# Mutating a minibinder against a COQ10 START domain protein

The target is a coenzyme Q-binding protein COQ10 START domain-containing protein from Bacillaceae.

Target sequence: MKIYTMENSLIVNAPISEVWEFFSNPNNLAVLTPPKFKLQFVQEPPSSMLTGQRISYSLSPFPGFRTRWEGEIKEVAKLKRFIDEQQKGPFAYWRHEHLFFHNEEGTEVRDHLQYALPFGAIGTAFHPFVKGKMTEMFTYRNDKVKKIFS

Starting minibinder: EFLFTLKEMKKLVKAFKEVAKEAENNEEFDFEQFSILKSMFLIFVSDFIELKENDDDEDDEEEFEEIEELIFEILDLFIKIYKILAKRKLKKKQ

Computed backbone of the complex, before any changes:
Amino acid sequence: MKIYTMENSLIVNAPISEVWEFFSNPNNLAVLTPPKFKLQFVQEPPSSMLTGQRISYSLSPFPGFRTRWEGEIKEVAKLKRFIDEQQKGPFAYWRHEHLFFHNEEGTEVRDHLQYALPFGAIGTAFHPFVKGKMTEMFTYRNDKVKKIFS
Amino acid sequence: EFLFTLKEMKKLVKAFKEVAKEAENNEEFDFEQFSILKSMFLIFVSDFIELKENDDDEDDEEEFEEIEELIFEILDLFIKIYKILAKRKLKKKQ
């Protein structure tokens, strides 16, 4: 199984407690997802993140089609990191580490994403497409967070 | 950045031919994950159409036509795969 990695980093001019509170509220996933995907939670998640919590939502990547994703929060270390993993969805494997650091410029948010695509060699052929779409999603998220904390 | 190179489209065609063969030969083929794979490809097609419509360069037209032919080849493979699923569902309900 081929494991791909993606990294993202963003410095936010805000205290780490405010940045953590924002990212650790699963409801804010909708704010950080491009509107064209029309994210809908299957059930409204709690406003705070807990280890073992399941989060299910659906996306419409184009009109007339909806796909479902469900993740589990595997770890919550307040003000330091949280980890989510896919339980149901398009990936063969998904593990997303969200890291938070205080520095002189404010708060750094780092993402370490590990993922695999289904169907072996097929996943390899699709990888440039998937990487492009995830880059688009991280770019949108970064721009949105900057606006929120400006 | 142009994501629709002819080389990448040929890789996709090969990949879908292998998926179609797996679907035919594997009774436990995961049609749900294939549906997600199909959806990702259709997003790719949507992005291609938008790129072609916004491209004013006549030099690109031949490449777009070649990519379109490969897209249609993949769509034909989708039809083959869903025919397998449909046949399996009919057997199950009988």

Every structure and binding outcome here is a computed prediction, and none has been measured.

## Gln33Asp

Our first variant, Gln33Asp, is predicted to leave binding essentially unchanged. In the binder's second helix, Gln33 rests against target Pro118 and Phe119, while the shorter aspartate keeps only Phe119. Elsewhere, binder Glu8 picks up target Pro128 and binder Leu37 loses target Phe126. The changes may simply cancel, and the starting design remains the parent.

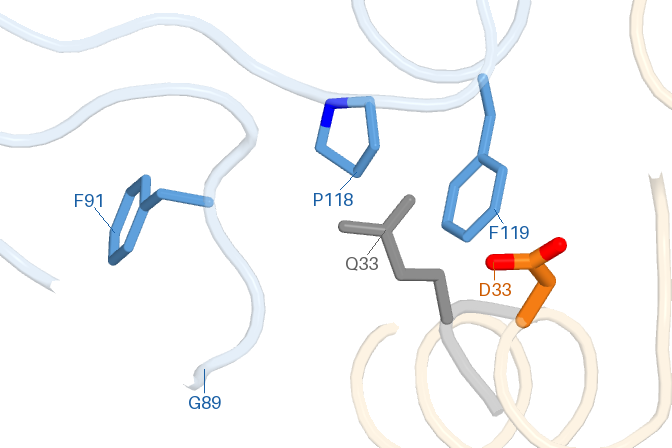
Gln33Asp near target Pro118 and Phe119, with the old side chain gray, the new one orange and target residues blue. Throughout, dashed lines are the polar contacts of just the one model drawn; a bond that most other predictions lack is treated as absent in the text.

## Ser35Tyr

Ser35Tyr is predicted to diminish binding. The serine, also in helix 2, only grazes target Phe65. With tyrosine there is no reliable model of the complex, perhaps because a large, rigid ring is hard to fit here. We keep the parent.

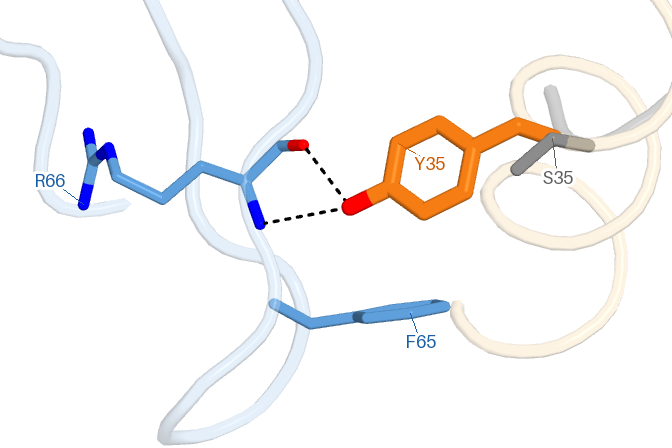
Ser35Tyr beside target Phe65 and Arg66.

## Gln33Val

Back at position 33, Gln33Val is expected to diminish binding and is dropped. Glutamine lies against target Pro118 and Phe119, but the valine variant cannot be placed with confidence. Since aspartate is tolerated, shortening alone is an unlikely cause. Valine's branching near the backbone, or its lack of polarity, may matter more.

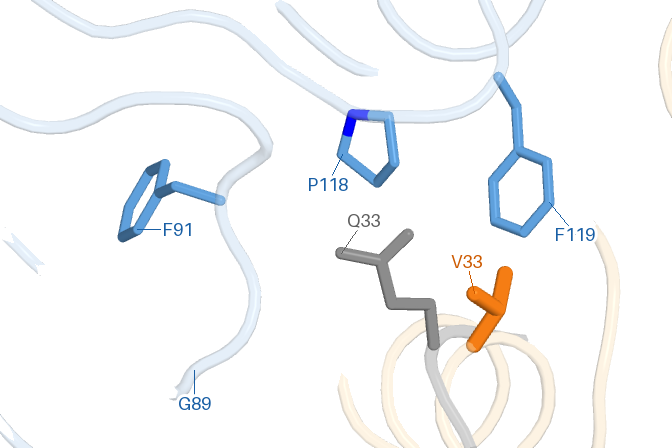
Gln33Val laid onto the parent's pose, near target Pro118 and Phe119.

## Phe16Leu/Glu22Lys/Ile36Tyr/Ser39Lys

Together, Phe16Leu/Glu22Lys/Ile36Tyr/Ser39Lys are predicted to diminish binding. In the parent, Phe16 meets target Phe126, Glu22 brushes target Phe119, Ile36 sits on target Pro90, and Ser39 lies against target Phe62 and Phe65. No dependable pose survives. Lost aromatic packing, added bulk or a charge among rings could each be responsible, and we discard the set.

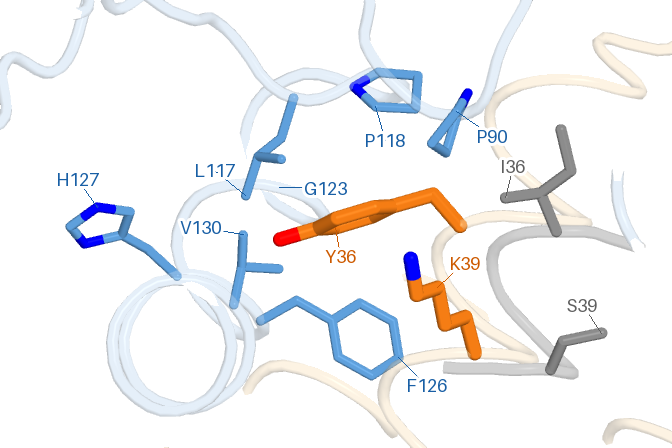
Ile36Tyr and Ser39Lys laid onto the parent's pose, with target Pro90, Pro118 and Phe126.

## Phe29Ala

Predicted binding is diminished by Phe29Ala, so the parent stays. Phe29 sits in the loop between the binder's first two helices and contacts target Phe119. Cutting it back to a methyl group leaves the docking uncertain, which suggests that this pairing of rings helps hold the binder in place.

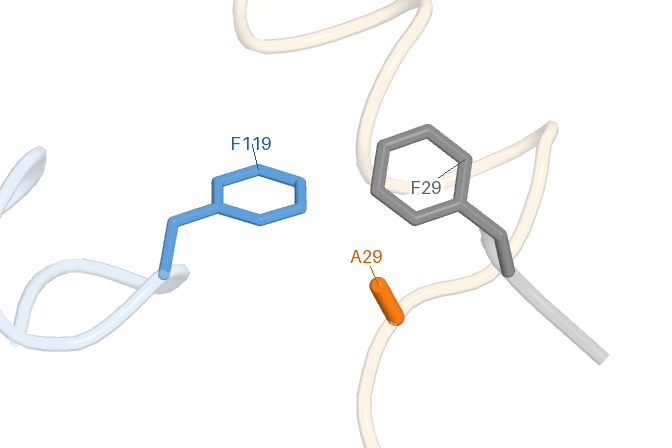
Phe29Ala next to target Phe119.

## Glu8Arg/Leu12Lys/Ala15Gln/Asp47Tyr

Glu8Arg/Leu12Lys/Ala15Gln/Asp47Tyr is predicted to diminish binding and is set aside. Along the parent's first helix, Glu8 skims target Pro128, Leu12 covers target Ala125 and Phe126, and Ala15 touches target Ile122. In helix 2, Asp47 forms a salt bridge with target Lys133. The variant, which has no trustworthy pose, both removes that acid and puts polar groups against a greasy surface, so we cannot single out a cause.

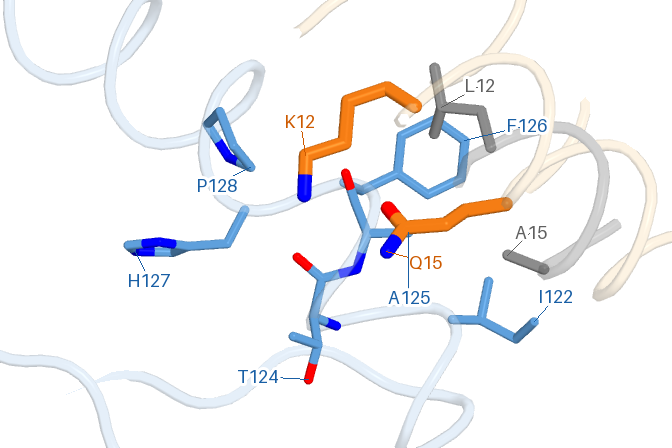
Leu12Lys and Ala15Gln laid onto the parent's pose, near target Ile122, Ala125 and Phe126.

## Val19Thr/Met40Leu/Glu53Pro/Lys91Ala

Val19Thr/Met40Leu/Glu53Pro/Lys91Ala is predicted to boost binding. Where Met40 reaches target Val130, leucine also engages target Phe126 and Phe129. Thr19 keeps valine's contact with target Ile122, and binder Ser46 gains target Phe62. Positions 53, in a loop, and 91, in helix 3, make no lasting target contact before or after.

Leucine's fit among the rings is an appealing explanation, though no variant tests it alone. All four mutations go into the new parent.

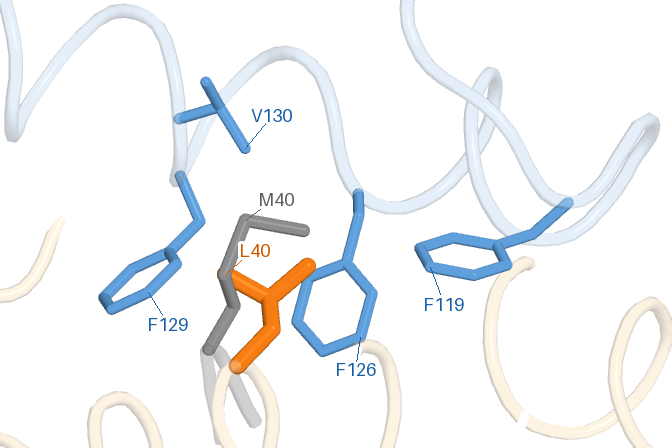
Met40Leu among target Phe119, Phe126, Phe129 and Val130.

## Phe4Glu

Phe4Glu is predicted to diminish binding sharply. From the binder's N-terminal loop, Phe4 nestles against target Phe126, Pro128 and Phe129. Glutamate gives no credible complex, probably because it trades a broad nonpolar face for a charge that prefers water. Phenylalanine stays.

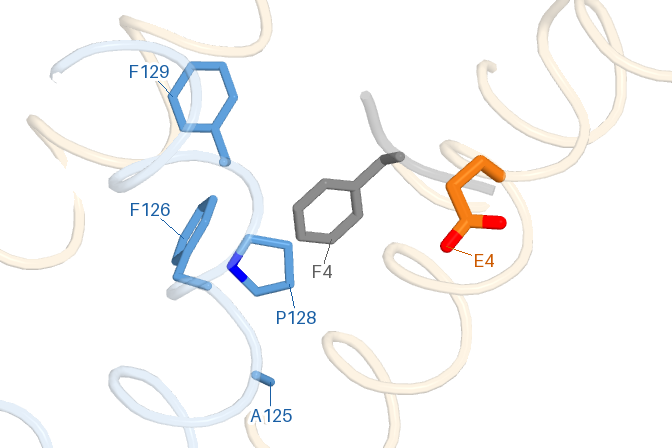
Phe4Glu laid onto the parent's pose, by target Phe126, Pro128 and Phe129.

## Glu1Gln/Lys38Ala/Leu42Val/Ile43Asp

We get a large drop with Glu1Gln/Lys38Ala/Leu42Val/Ile43Asp, which is predicted to diminish binding and is rejected. Glu1 and Lys38 have no stable hold on the target, whereas Leu42 contacts target Phe62 and Ile43 contacts target Pro61 and Phe129. The variant's placement is unresolved. Aspartate in that nonpolar setting is the natural suspect, but it does not come alone.

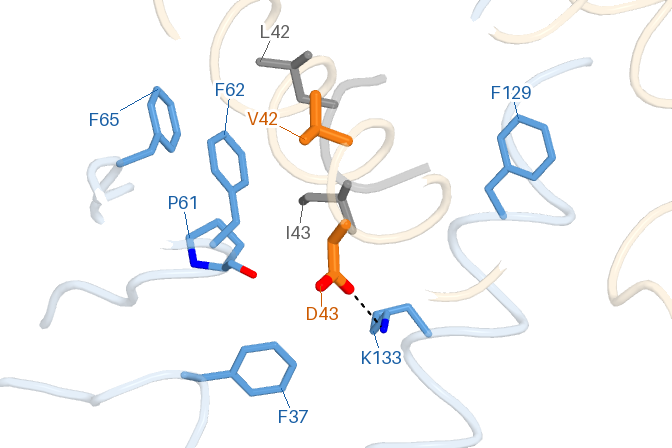
Ile43Asp and Leu42Val near target Pro61, Phe62 and Phe129.

## Ala15Ser

Small as it is, Ala15Ser is expected to diminish binding. Alanine's methyl group fits against target Ala121 and Ile122, and with serine the pose becomes doubtful. A hydroxyl may be unwelcome on this nonpolar patch, and serine also favors a helix less than alanine does. We retain alanine.

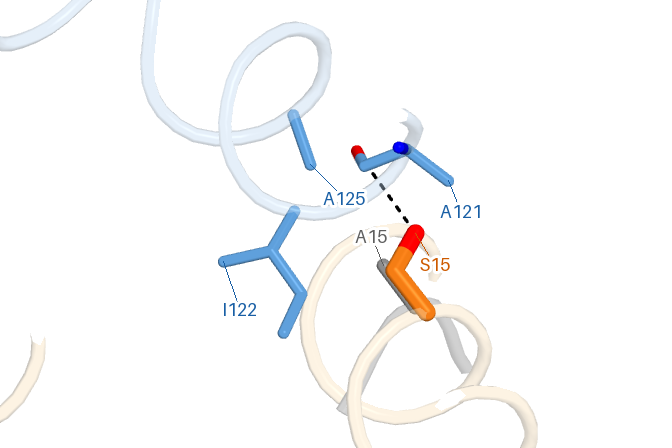
Ala15Ser facing target Ala121, Ile122 and Ala125.

## Phe4Tyr/Ala15Lys/Leu37Arg/Ser46Glu

Phe4Tyr/Ala15Lys/Leu37Arg/Ser46Glu is predicted to diminish binding greatly. Besides the contacts we have just seen at 4 and 15, the parent has Leu37 on target Phe119, Ile122 and Phe126, and Ser46 on target Phe62. No convincing arrangement emerges for the variant, plausibly because several charges now face hydrophobic residues. This says little about tyrosine itself, and the parent stands.

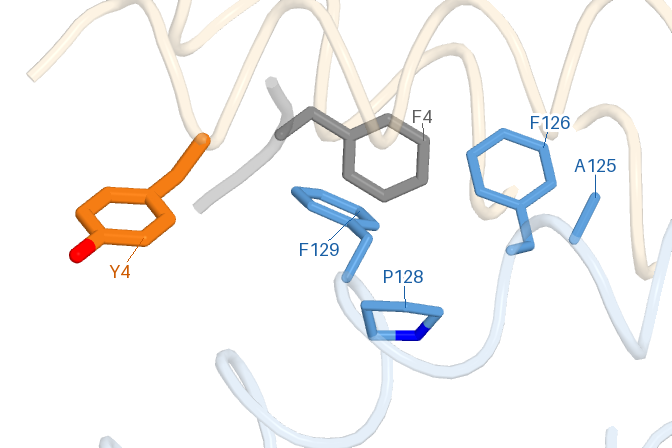
Phe4Tyr laid onto the parent's pose, with target Phe126, Pro128 and Phe129.

## Ile36Val

Ile36Val is predicted to boost binding substantially. Valine touches target Pro90 and Phe119 just as isoleucine does, but the binder shifts. Binder Phe4 gains target Ala125, Leu12 gains target Ile122, and Thr19 gains target Phe119. In exchange, binder Ala15, Gln33 and Leu37 loosen from target Ala121, Phe119 and Ile122, respectively.

One carbon fewer seems to let the binder settle more comfortably, although the contacts alone do not explain so large an effect. This variant becomes the parent.

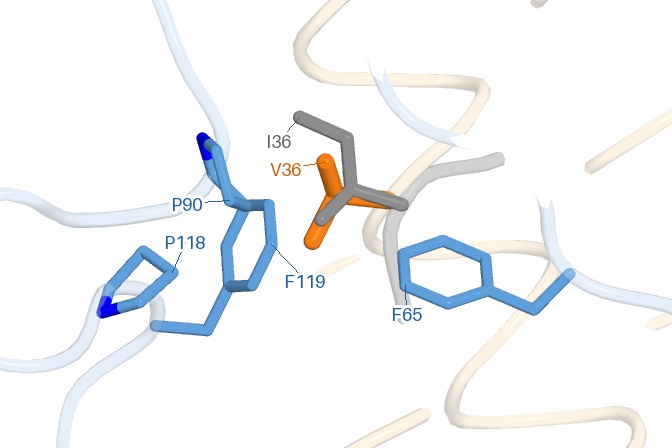
Ile36Val beside target Pro90 and Phe119.

## Phe29Ser/Glu32Asp/Leu37Arg/Ile43Val

Modelled binding is severely diminished by Phe29Ser/Glu32Asp/Leu37Arg/Ile43Val, and we leave it behind. In the parent, Phe29 and Leu37 both lean on target Phe119, Ile43 meets target Phe62 and Phe126, and Glu32 only skirts target Arg68, Lys88 and Gly89. The variant finds no secure pose. Stripping nonpolar partners from target Phe119 would fit the earlier Phe29Ala result, though the other mutations may contribute.

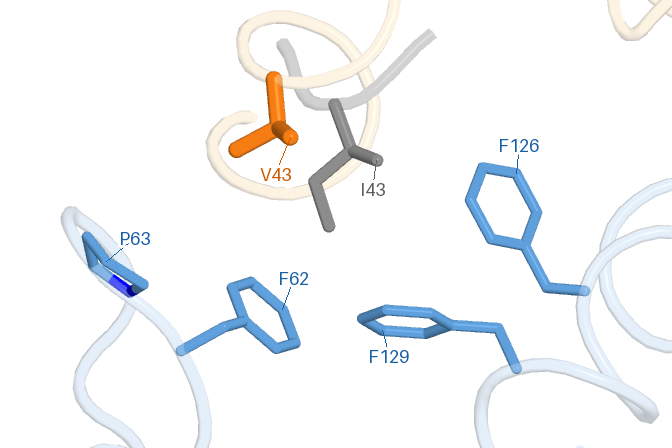
Ile43Val laid onto the parent's pose, near target Phe62, Phe126 and Phe129.

## Phe4Ile/Gln33Phe/Ser35Met/Leu37Ala

Phe4Ile/Gln33Phe/Ser35Met/Leu37Ala is predicted to diminish binding markedly and is not kept. Phe4 now rests on target Ala125 and Phe126, and Leu37 on target Phe119, while Gln33 and Ser35 lightly touch target Phe119 and Phe65, respectively. Every replacement is hydrophobic, yet the complex cannot be modelled reliably. Shape presumably matters too, since established contacts shrink while marginal positions grow.

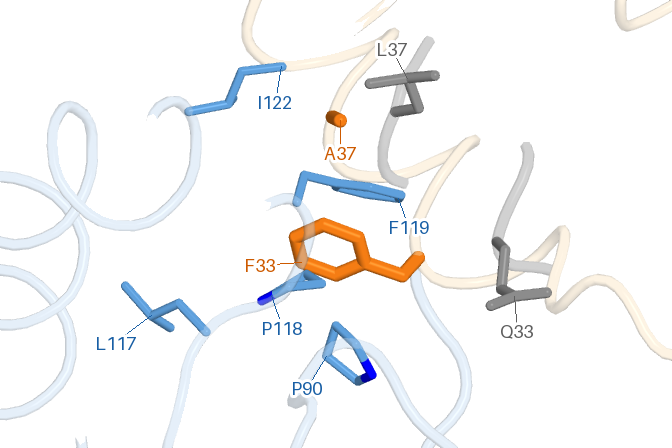
Gln33Phe and Leu37Ala laid onto the parent's pose, near target Pro118, Phe119 and Ile122.

## Leu12Asp

On its own, Leu12Asp is predicted to diminish binding steeply. Leucine spans target Ile122 and Ala125, whereas aspartate hardly reaches Ala125. Binder Phe4 also loses target Ala125 and Phe126. A short, charged side chain apparently unsettles the neighboring packing as well as its own, so leucine stays.

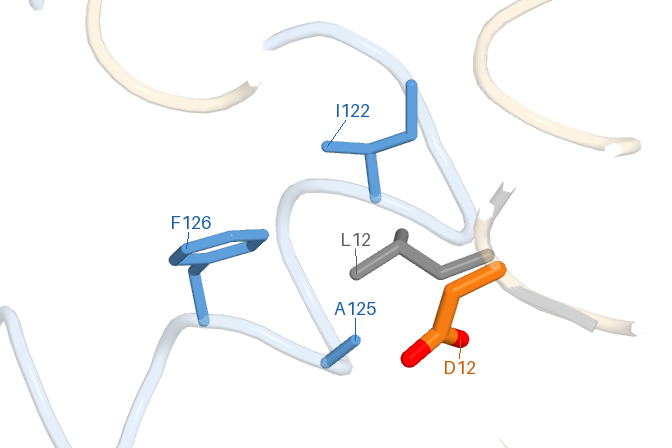
Leu12Asp opposite target Ile122, Ala125 and Phe126.

## Val36Ala

Val36Ala is expected to diminish binding by a wide margin. Alanine keeps target Pro90 but exchanges target Phe119 for Gly89, and the binder moves again. Binder Gln33 gains target Pro118 and a hydrogen bond to the backbone of target Phe91, and binder Ala15 regains target Ala121. However, binder Phe4, Leu12 and Phe16 lose target Ala125, Ile122 and Phe126, respectively.

The new contacts seem not to repay that lost packing. We keep valine, which appears to be the best-fitting size here.

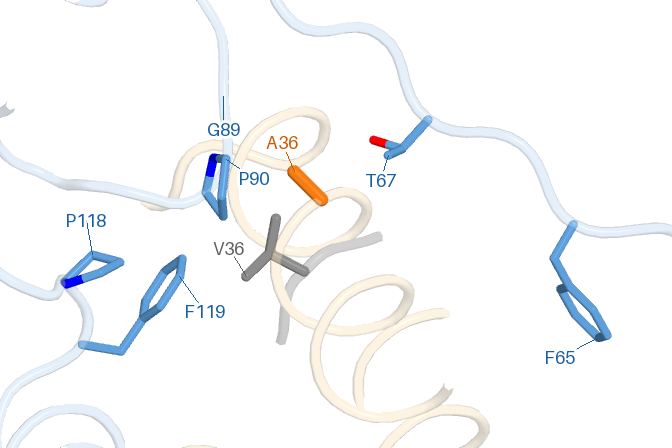
Val36Ala near target Gly89, Pro90 and Phe119.

## Phe4Trp/Ser39Ala

The pair Phe4Trp/Ser39Ala is predicted to boost binding. Tryptophan holds the same partners as phenylalanine, target Ala125 and Phe126, with a larger ring system. Ser39 contacts target Phe65, and alanine adds target Phe62. A broader aromatic surface could help, as could removing a hydroxyl from beside the rings. We cannot divide the credit, and both enter the parent.

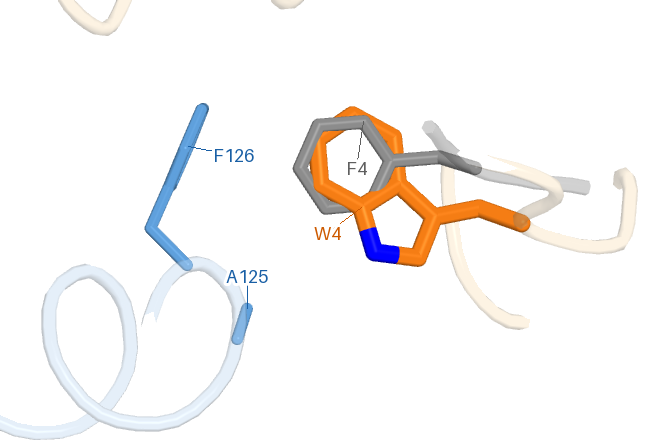
Phe4Trp against target Ala125 and Phe126.

## Ser35Leu/Asp76Lys

Ser35Leu/Asp76Lys is predicted to make no real difference to binding. Serine just brushes target Phe65 and Arg66, and leucine only brushes Phe65. Position 76, in helix 3, has no persistent target contact with either charge. Neither mutation adds firm packing, and the parent is unchanged.

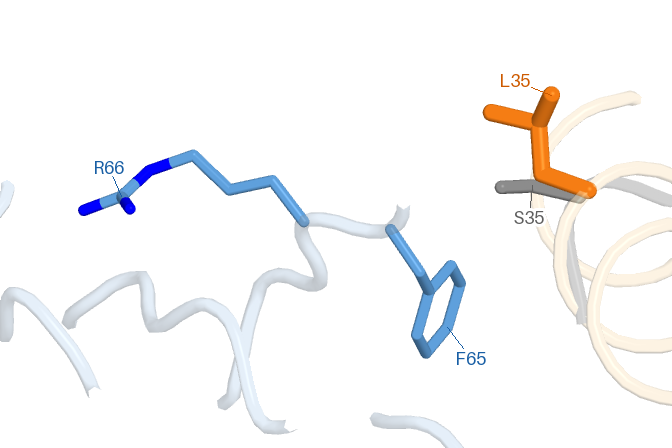
Ser35Leu beside target Phe65 and Arg66.

## The final design

The best design overall carries Phe4Trp/Val19Thr/Ile36Val/Ser39Ala/Met40Leu/Glu53Pro/Lys91Ala. It is predicted to bind far better than the starting design, with a confidently modelled interface.

Final sequence: EFLWTLKEMKKLVKAFKETAKEAENNEEFDFEQFSVLKALFLIFVSDFIELKPNDDDEDDEEEFEEIEELIFEILDLFIKIYKILAKRKLAKKQ

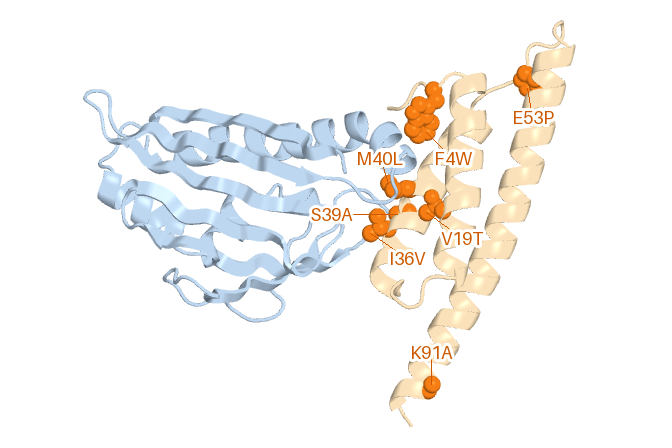
The final complex, with the target pale blue, the binder pale orange and side chains that differ from the start as orange spheres.

## What this target wants

The predictions favor a closely fitted nonpolar surface. Against target Ile122, Ala125 and Phe126, they favor a large aromatic at binder position 4, leucine at 12 and alanine at 15, with Phe16 alongside. Target Phe119 takes the ring of binder Phe29, supported by Thr19, Leu37 and Leu40. Binder Ala39 and Ile43 cover target Phe62, while Ile43 and Phe2 meet target Phe129. The support for Trp4, Thr19, Ala39 and Leu40 comes only from combined mutations.

Size counts most clearly at binder position 36, against target Pro90 and Phe119, where valine is favored over both isoleucine and alanine.

The predictions argue against acids at binder positions 4 and 12, serine at 15, removing the ring at 29, valine at 33 and tyrosine at 35. Combined mutations also caution against charges at 37 and 43. Above all, they favor keeping the hydrophobic contacts intact, with side chains sized to the space the target offers.